Interviewer: The target is the Rop family plasmid primer RNA-binding protein from Enterobacteriaceae.

Target sequence: MTRQESAALNMAKFIRAQTLLLLERLEQMDLDEAAGCCEHLHYQAEALYAMLNAQIGEENACKSVNGCAIQCAAVRRGRGVGA

Starting binder sequence: NKESEKKALKLIDEVDEMKDEILKKMKKKAKKEPKTKKNIKRLRKEAREELKKVVKRYKRLAKGIEDEEVREQAISILEDQAIDGITEFYRMLQ

The two are predicted to dock like this:
């Protein structure tokens, strides 16, 4: 189901972006305990987005010619995160 | 179209190189300072501002891409590159 997959990816992407913005604000407000919690939340959001991209991207690798070409280049340049 | 795709990939590659350079610079800075709460916040702010500034400039260039679908994808990837860089630096300093 490509519509549900697209929606899940967009939601995960949005959550990833919003948790980072919230983290930035909590740091500026010196709310250190909340910022620490938000930092963990953001790393989990990033892991989720990466997992969905890998899982859905593999299943839809031959989906769109123009979209596939650019997205493949970005994936190849993706950074591994040190464990 | 291929001309739009080529332009988009060039912008993405250039931002990736600048991201790596900024992270390398900020990593060296972080190694020279004690990891106090104040220093970590300052370093994170500096990295965030530099990465957002680069991506903002390249998003403006990407708006000149003629193919709408390619343009939208390029801008989305450029925004992801900012988040990727910021997150990588934050993780390095946690």

All the structures and binding effects we discuss are predicted by computation, not measured.

Does swapping K to R at position 35, K to R at position 52 and M to S at position 92 strengthen the binder's hold?

Designer: Yes, predicted binding strengthens, and this variant becomes the current lead. On the binder's second helix, R52 keeps the lysine's salt bridge to target E24. Positions 35 and 92 make no lasting contact before or after. The pose shifts: binder A8 and L9 settle against target I70 and binder E79 pairs with target K13, while binder Y90 leaves target E27 and binder T87 packs less against target H42. No single swap can take the credit.

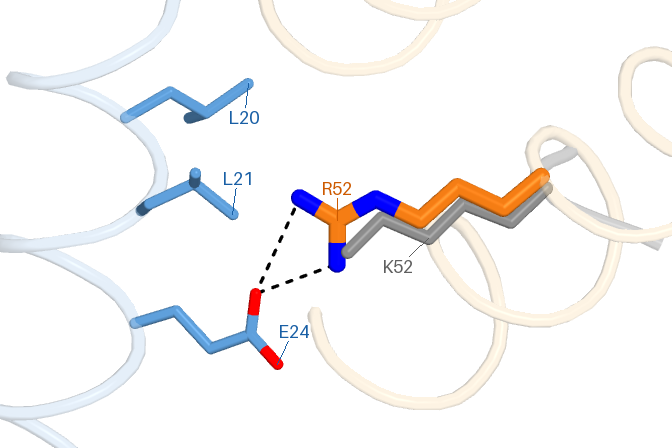
K to R at position 52 near target L20, L21 and E24, with the old side chain gray, the new one orange and target residues blue. These views use one predicted model apiece and draw its polar contacts as dashes; the discussion ignores those that don't recur across predictions.

Interviewer: Is D to N at position 80 an improvement?

Designer: No, the prediction is a regression. On the third helix, the binder's D80 forms salt bridges with target K13 and R16, and both hydrogen-bonds to and rests against target Y49. Asparagine is similar in shape and keeps the Y49 contacts, but it is neutral and loses the salt bridges. That suggests the charge matters here.

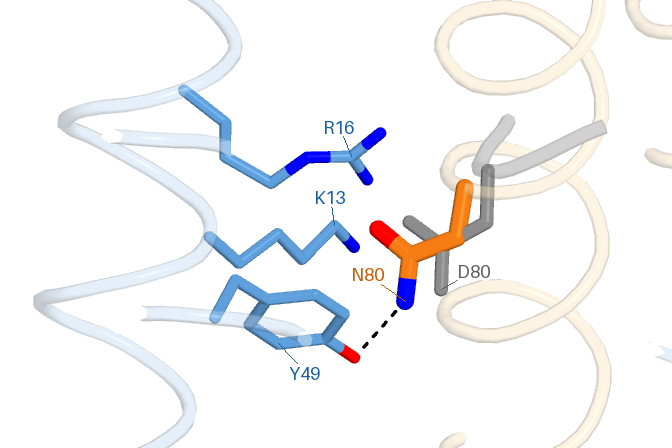
D to N at position 80, with target K13, R16 and Y49.

Interviewer: What do L to M at position 9, I to L at position 12 and D to L at position 80 do to the complex?

Designer: They weaken it greatly in the prediction. On the first helix, M9 keeps target I70 and adds A73, while position 12 still only grazes I70. L80 lies against target K13 but gives up the salt bridges and the Y49 contacts, and binder S76 and E79 lose their bonds to K13. Removing the aspartate is a likely cause, given the asparagine result, though this variant doesn't isolate it.

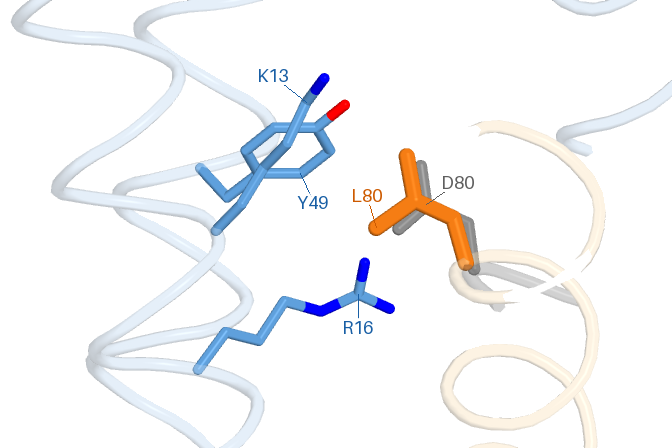
D to L at position 80, with target K13, R16 and Y49.

Interviewer: If we swap V to I at position 70, does the binder hold on any differently?

Designer: Not really; the predicted hold is the same, and the current lead stays. Either side chain on the third helix only brushes the target's own I70, so the extra carbon seems to find little to grip. Binder A8 and Q73 lose touch with that target residue at no apparent cost.

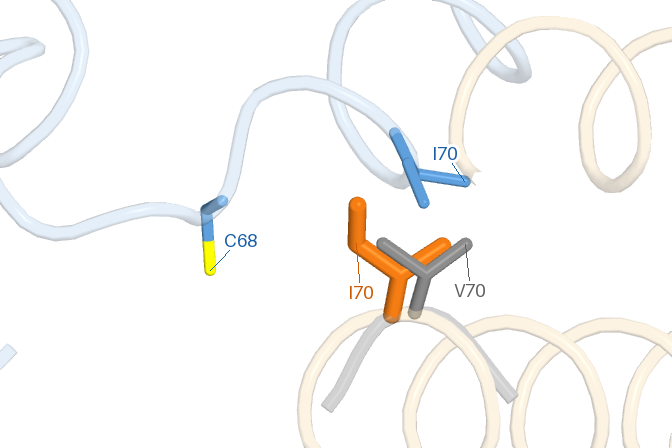
V to I at binder position 70, with target C68 and I70.

Interviewer: Does T to H at position 87 strengthen binding?

Designer: No, predicted binding gets much weaker. The binder's T87, on the third helix, hydrogen-bonds to target H42 and nestles against Y43 and E46. Histidine still touches those last residues but loses the hydrogen bond. A small hydroxyl-bearing side chain probably fits this spot better than a bulky ring.

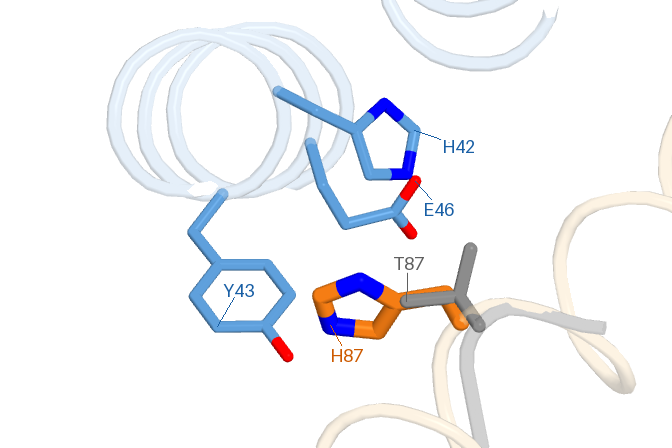
T to H at position 87, with target H42, Y43 and E46.

Interviewer: Does I to T at position 83 improve binding?

Designer: No, it is predicted to be neither better nor worse. The binder's I83, midway along the third helix, lies against target R16, A17 and L20. The smaller, more polar threonine keeps only R16, so the isoleucine's broader hydrophobic contact appears dispensable.

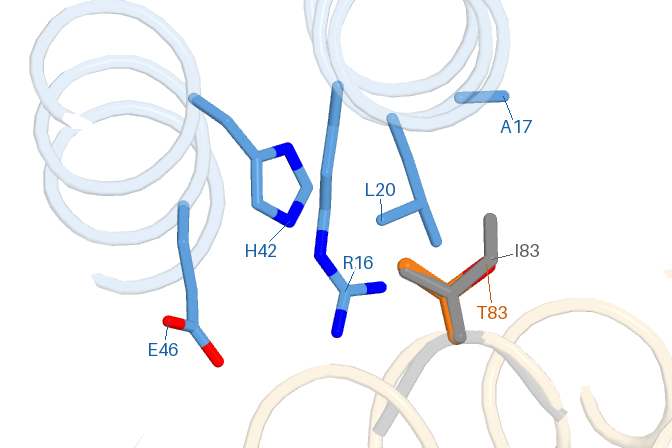
I to T at position 83, with target R16, A17, L20, H42 and E46.

Interviewer: What does Q to V at position 73 do to the strength of the complex?

Designer: Nothing notable in the prediction. Early in the third helix, glutamine touches target C68 and I70, whereas valine touches I70 and Q71. It looks like an even trade.

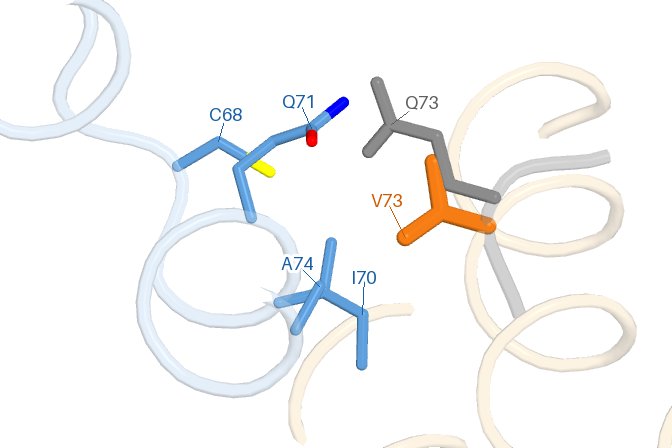
Q to V at position 73, with target C68, I70, Q71 and A74.

Interviewer: With E to G at position 5, I to M at position 86 and T to Q at position 87, is the hold any different?

Designer: Yes, the binder is predicted to lose hold badly, and it can't be placed reliably on the target. In the current lead, E5 skims target G67 through I70, I86 rests on target L20, and T87 bonds to target H42. Glycine can destabilize a helix, and the longer side chains might disturb the fit, but I can't separate these effects.

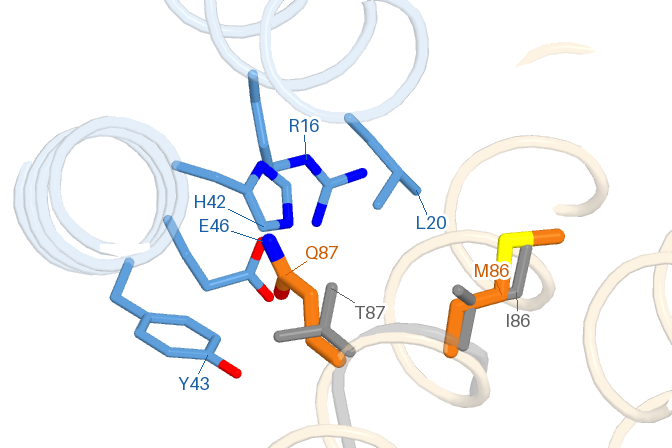
I to M at position 86 and T to Q at position 87, laid onto the current lead's pose, with target R16, L20, H42, Y43 and E46.

Interviewer: Do D to N at position 13, R to T at position 44 and A to G at position 74 strengthen the hold?

Designer: No, predicted binding is far weaker, with no trustworthy pose. In the current lead, D13 pairs with target R77, A74 grazes target I70, and R44 on the second helix bridges to target E27 and E39. Threonine has neither arginine's charge nor its reach, which may explain the loss, though the other swaps could contribute.

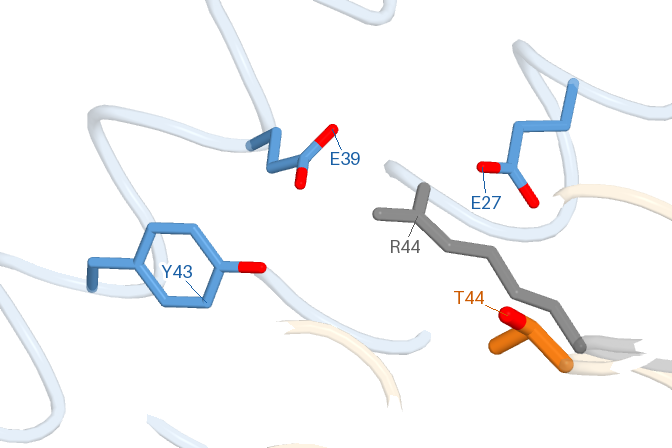
R to T at position 44, laid onto the current lead's pose, with target E27, E39 and Y43.

Interviewer: Is the variant with Y to M at position 90 an improvement?

Designer: Yes, a predicted improvement, and it becomes the current lead. Near the end of the third helix, tyrosine sits against target L20 and L23. Methionine keeps both and also reaches target Y43. Its flexible, nonpolar chain may follow this hydrophobic surface better than a rigid ring does.

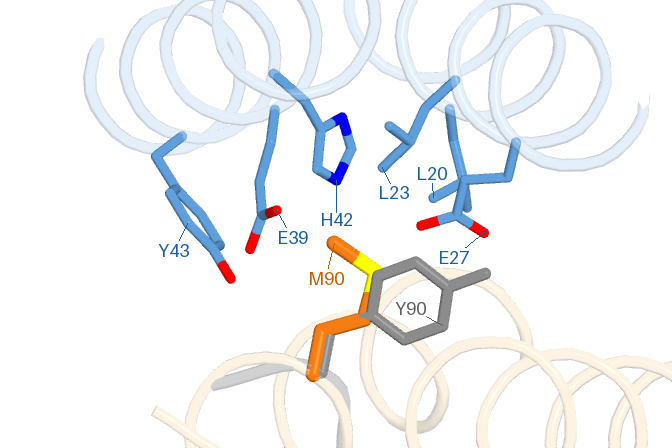
Y to M at position 90, with target L20, L23, E27, E39, H42 and Y43.

Interviewer: What does I to D at position 83 do to the complex?

Designer: It strengthens it in the prediction, so the current lead now carries D83 too. Aspartate keeps the contact with target L20 but drops R16 and A17. Elsewhere, binder K37 moves against target D32, while binder S76 and Q94 lose hydrogen bonds to target K13 and E39. A negative charge near target R16 might help, which would fit neutral threonine bringing no gain. But no salt bridge appears there, so the contacts don't really explain the result.

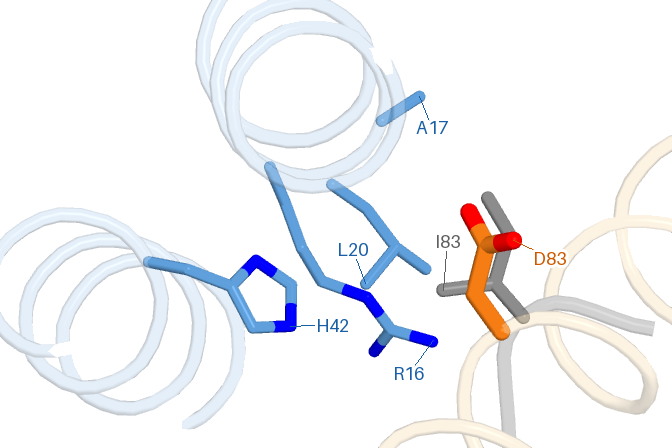
I to D at position 83, with target R16, A17, L20 and H42.

Interviewer: If we swap K to D at position 41, does the binder hold on differently?

Designer: Yes, the predicted hold drops sharply, and no dependable pose emerges. From the second helix, K41 lies along target E27 and forms salt bridges with D30 and D32. Aspartate would bring a negative charge to that acidic cluster, presumably turning attraction into repulsion.

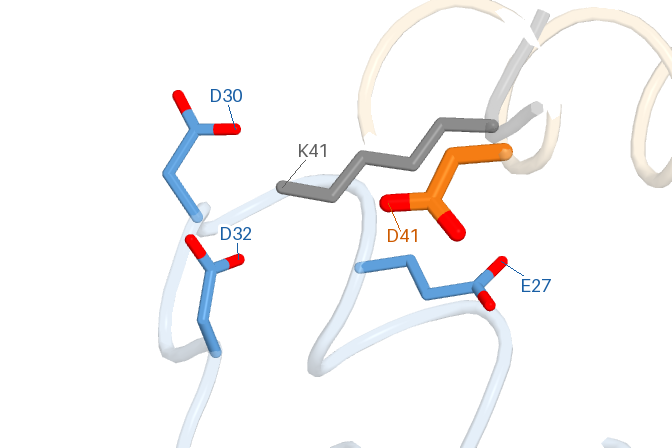
K to D at position 41, laid onto the current lead's pose, with target E27, D30 and D32.

Interviewer: Does E to Q at position 79 strengthen binding?

Designer: No, predicted binding gets weaker. The binder's E79, on the third helix, forms a salt bridge with target K13, while glutamine makes no lasting contact. Binder S76 rearranges its hydrogen bonding to K13, and binder D80 stops resting against target Y49. As at position 80, an amide seems a poor substitute for an acid beside this lysine.

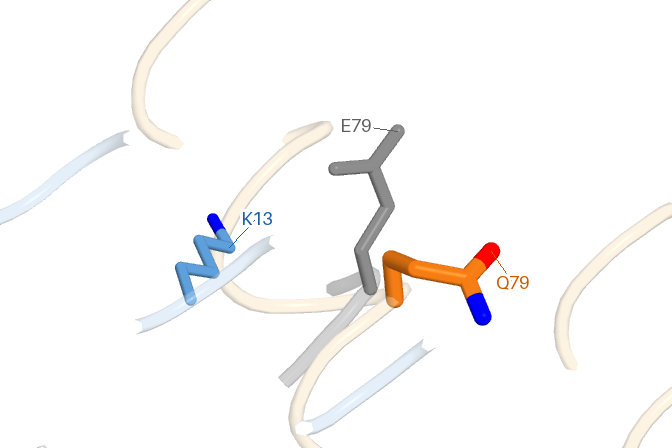
E to Q at position 79, with target K13.

Interviewer: Does D to A at position 13 improve on the current lead?

Designer: No, predicted binding is neither better nor worse. This first-helix aspartate paired with target R77 earlier, but it has no persistent partner in the current lead, and neither does alanine. There seems to be little here to lose.

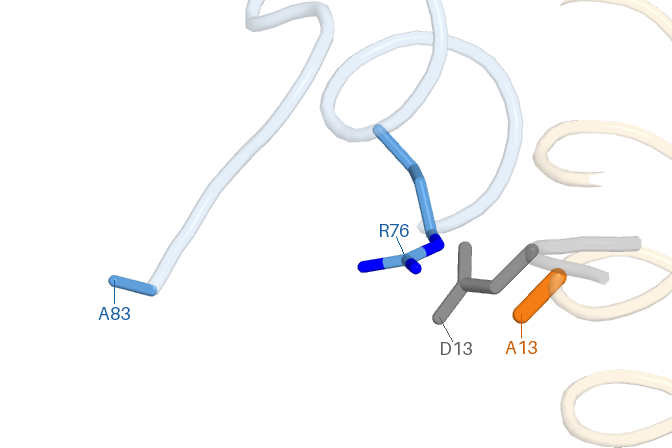
D to A at position 13, with target R76 and A83.

Interviewer: What does I to V at position 86 do to the complex?

Designer: It weakens it severely in the prediction, leaving the pose uncertain. The binder's I86 presses on target L20 from the third helix. Valine is just a carbon shorter, so isoleucine's full reach may be needed to seat the helix, though without a reliable pose that remains an inference.

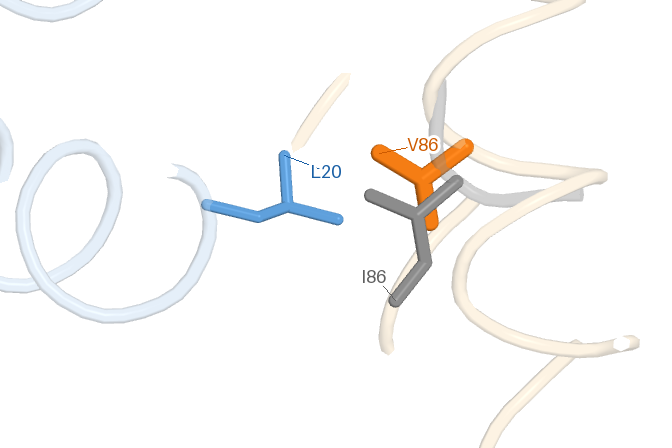
I to V at position 86, laid onto the current lead's pose, with target L20.

Interviewer: With R to H at position 52, does the binder hold on any differently?

Designer: Yes, it is predicted to lose much of its hold. Arginine bridges to target E24, as the original lysine did. Histidine is shorter, mostly uncharged at neutral pH, and finds no steady partner. The position apparently needs a long, positive side chain.

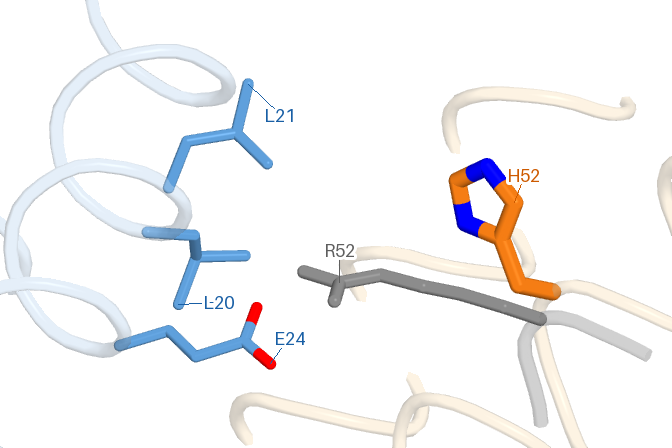
R to H at position 52, with target L20, L21 and E24.

Interviewer: Does K to N at position 41 strengthen the hold?

Designer: No, predicted binding gets far weaker. Asparagine still touches target E27 but loses the salt bridges to D30 and D32. Since a neutral residue is costly too, repulsion probably wasn't aspartate's only problem. The lysine's attraction itself seems important.

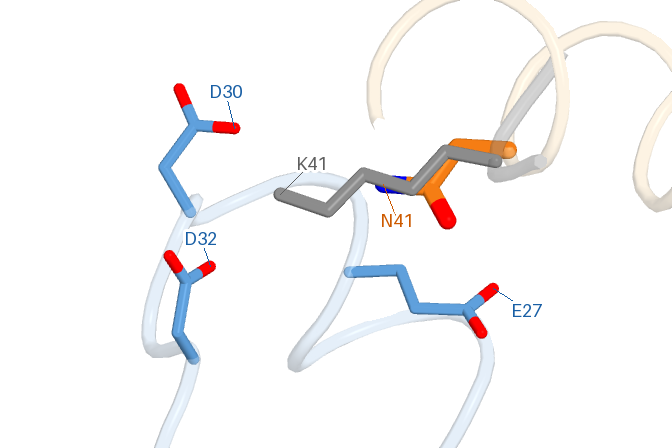
K to N at position 41, with target E27, D30 and D32.

Interviewer: Is I to V at position 77 an improvement?

Designer: No, the prediction is about level, so the current lead stands. On the third helix, isoleucine touches G67 in a target loop, while valine touches target Q71 and A74 instead. Binder D13 also regains its pairing with target R77. The shortening that is costly at position 86 is tolerated here, perhaps because other contacts are within reach.

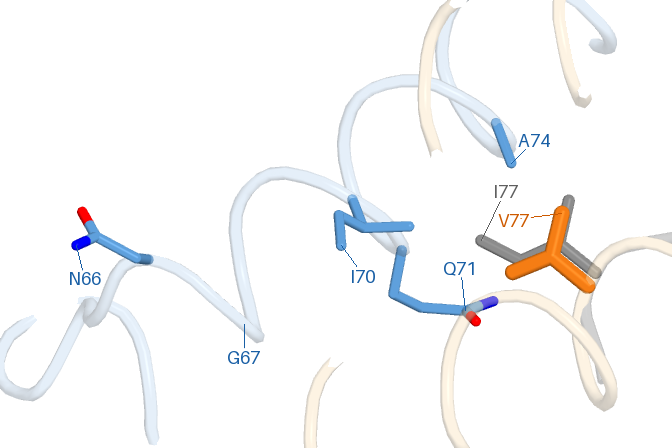
I to V at position 77, with target N66, G67, I70, Q71 and A74.

Interviewer: Which design comes out best overall?

Designer: The one with R35, R52, D83, M90 and S92. It is predicted to bind far better than the start, with a confidently modelled interface.

Final binder sequence: NKESEKKALKLIDEVDEMKDEILKKMKKKAKKEPRTKKNIKRLRKEAREELRKVVKRYKRLAKGIEDEEVREQAISILEDQADDGITEFMRSLQ

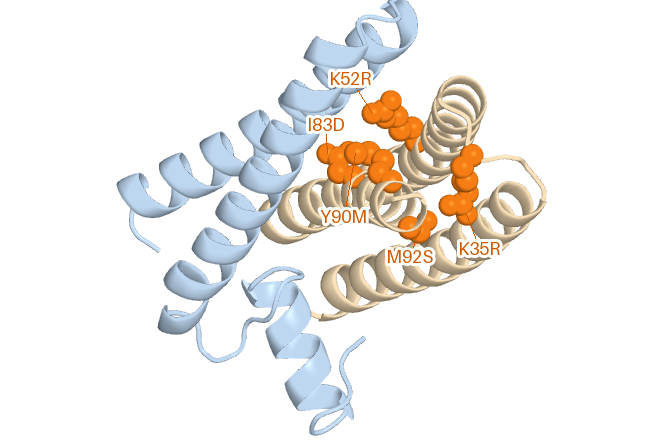
The final complex, with the target pale blue, the binder pale orange and side chains that differ from the start as orange spheres.

Interviewer: So what does this target want from a binder?

Designer: The predictions favor long, positive side chains on the second helix, facing the target's acidic E24, E27, D30, D32 and E39. The evidence is clearest for binder K41 and R52. Binder K37, R44 and R48 also form salt bridges there, but none is tested alone.

On the third helix, they favor acids at 79 and 80 beside target K13, and aspartate at 83, for less certain reasons. Further along, they favor isoleucine at 86 against target L20, threonine at 87 bonding to target H42, and methionine at 90 across target L20, L23 and Y43.

Binder positions 13, 70, 73 and 77 tolerate the single swaps tried. What the predictions argue against is removing the charge at 41, 52, 79 or 80, shortening the side chain at 86, or putting a bulky ring at 87.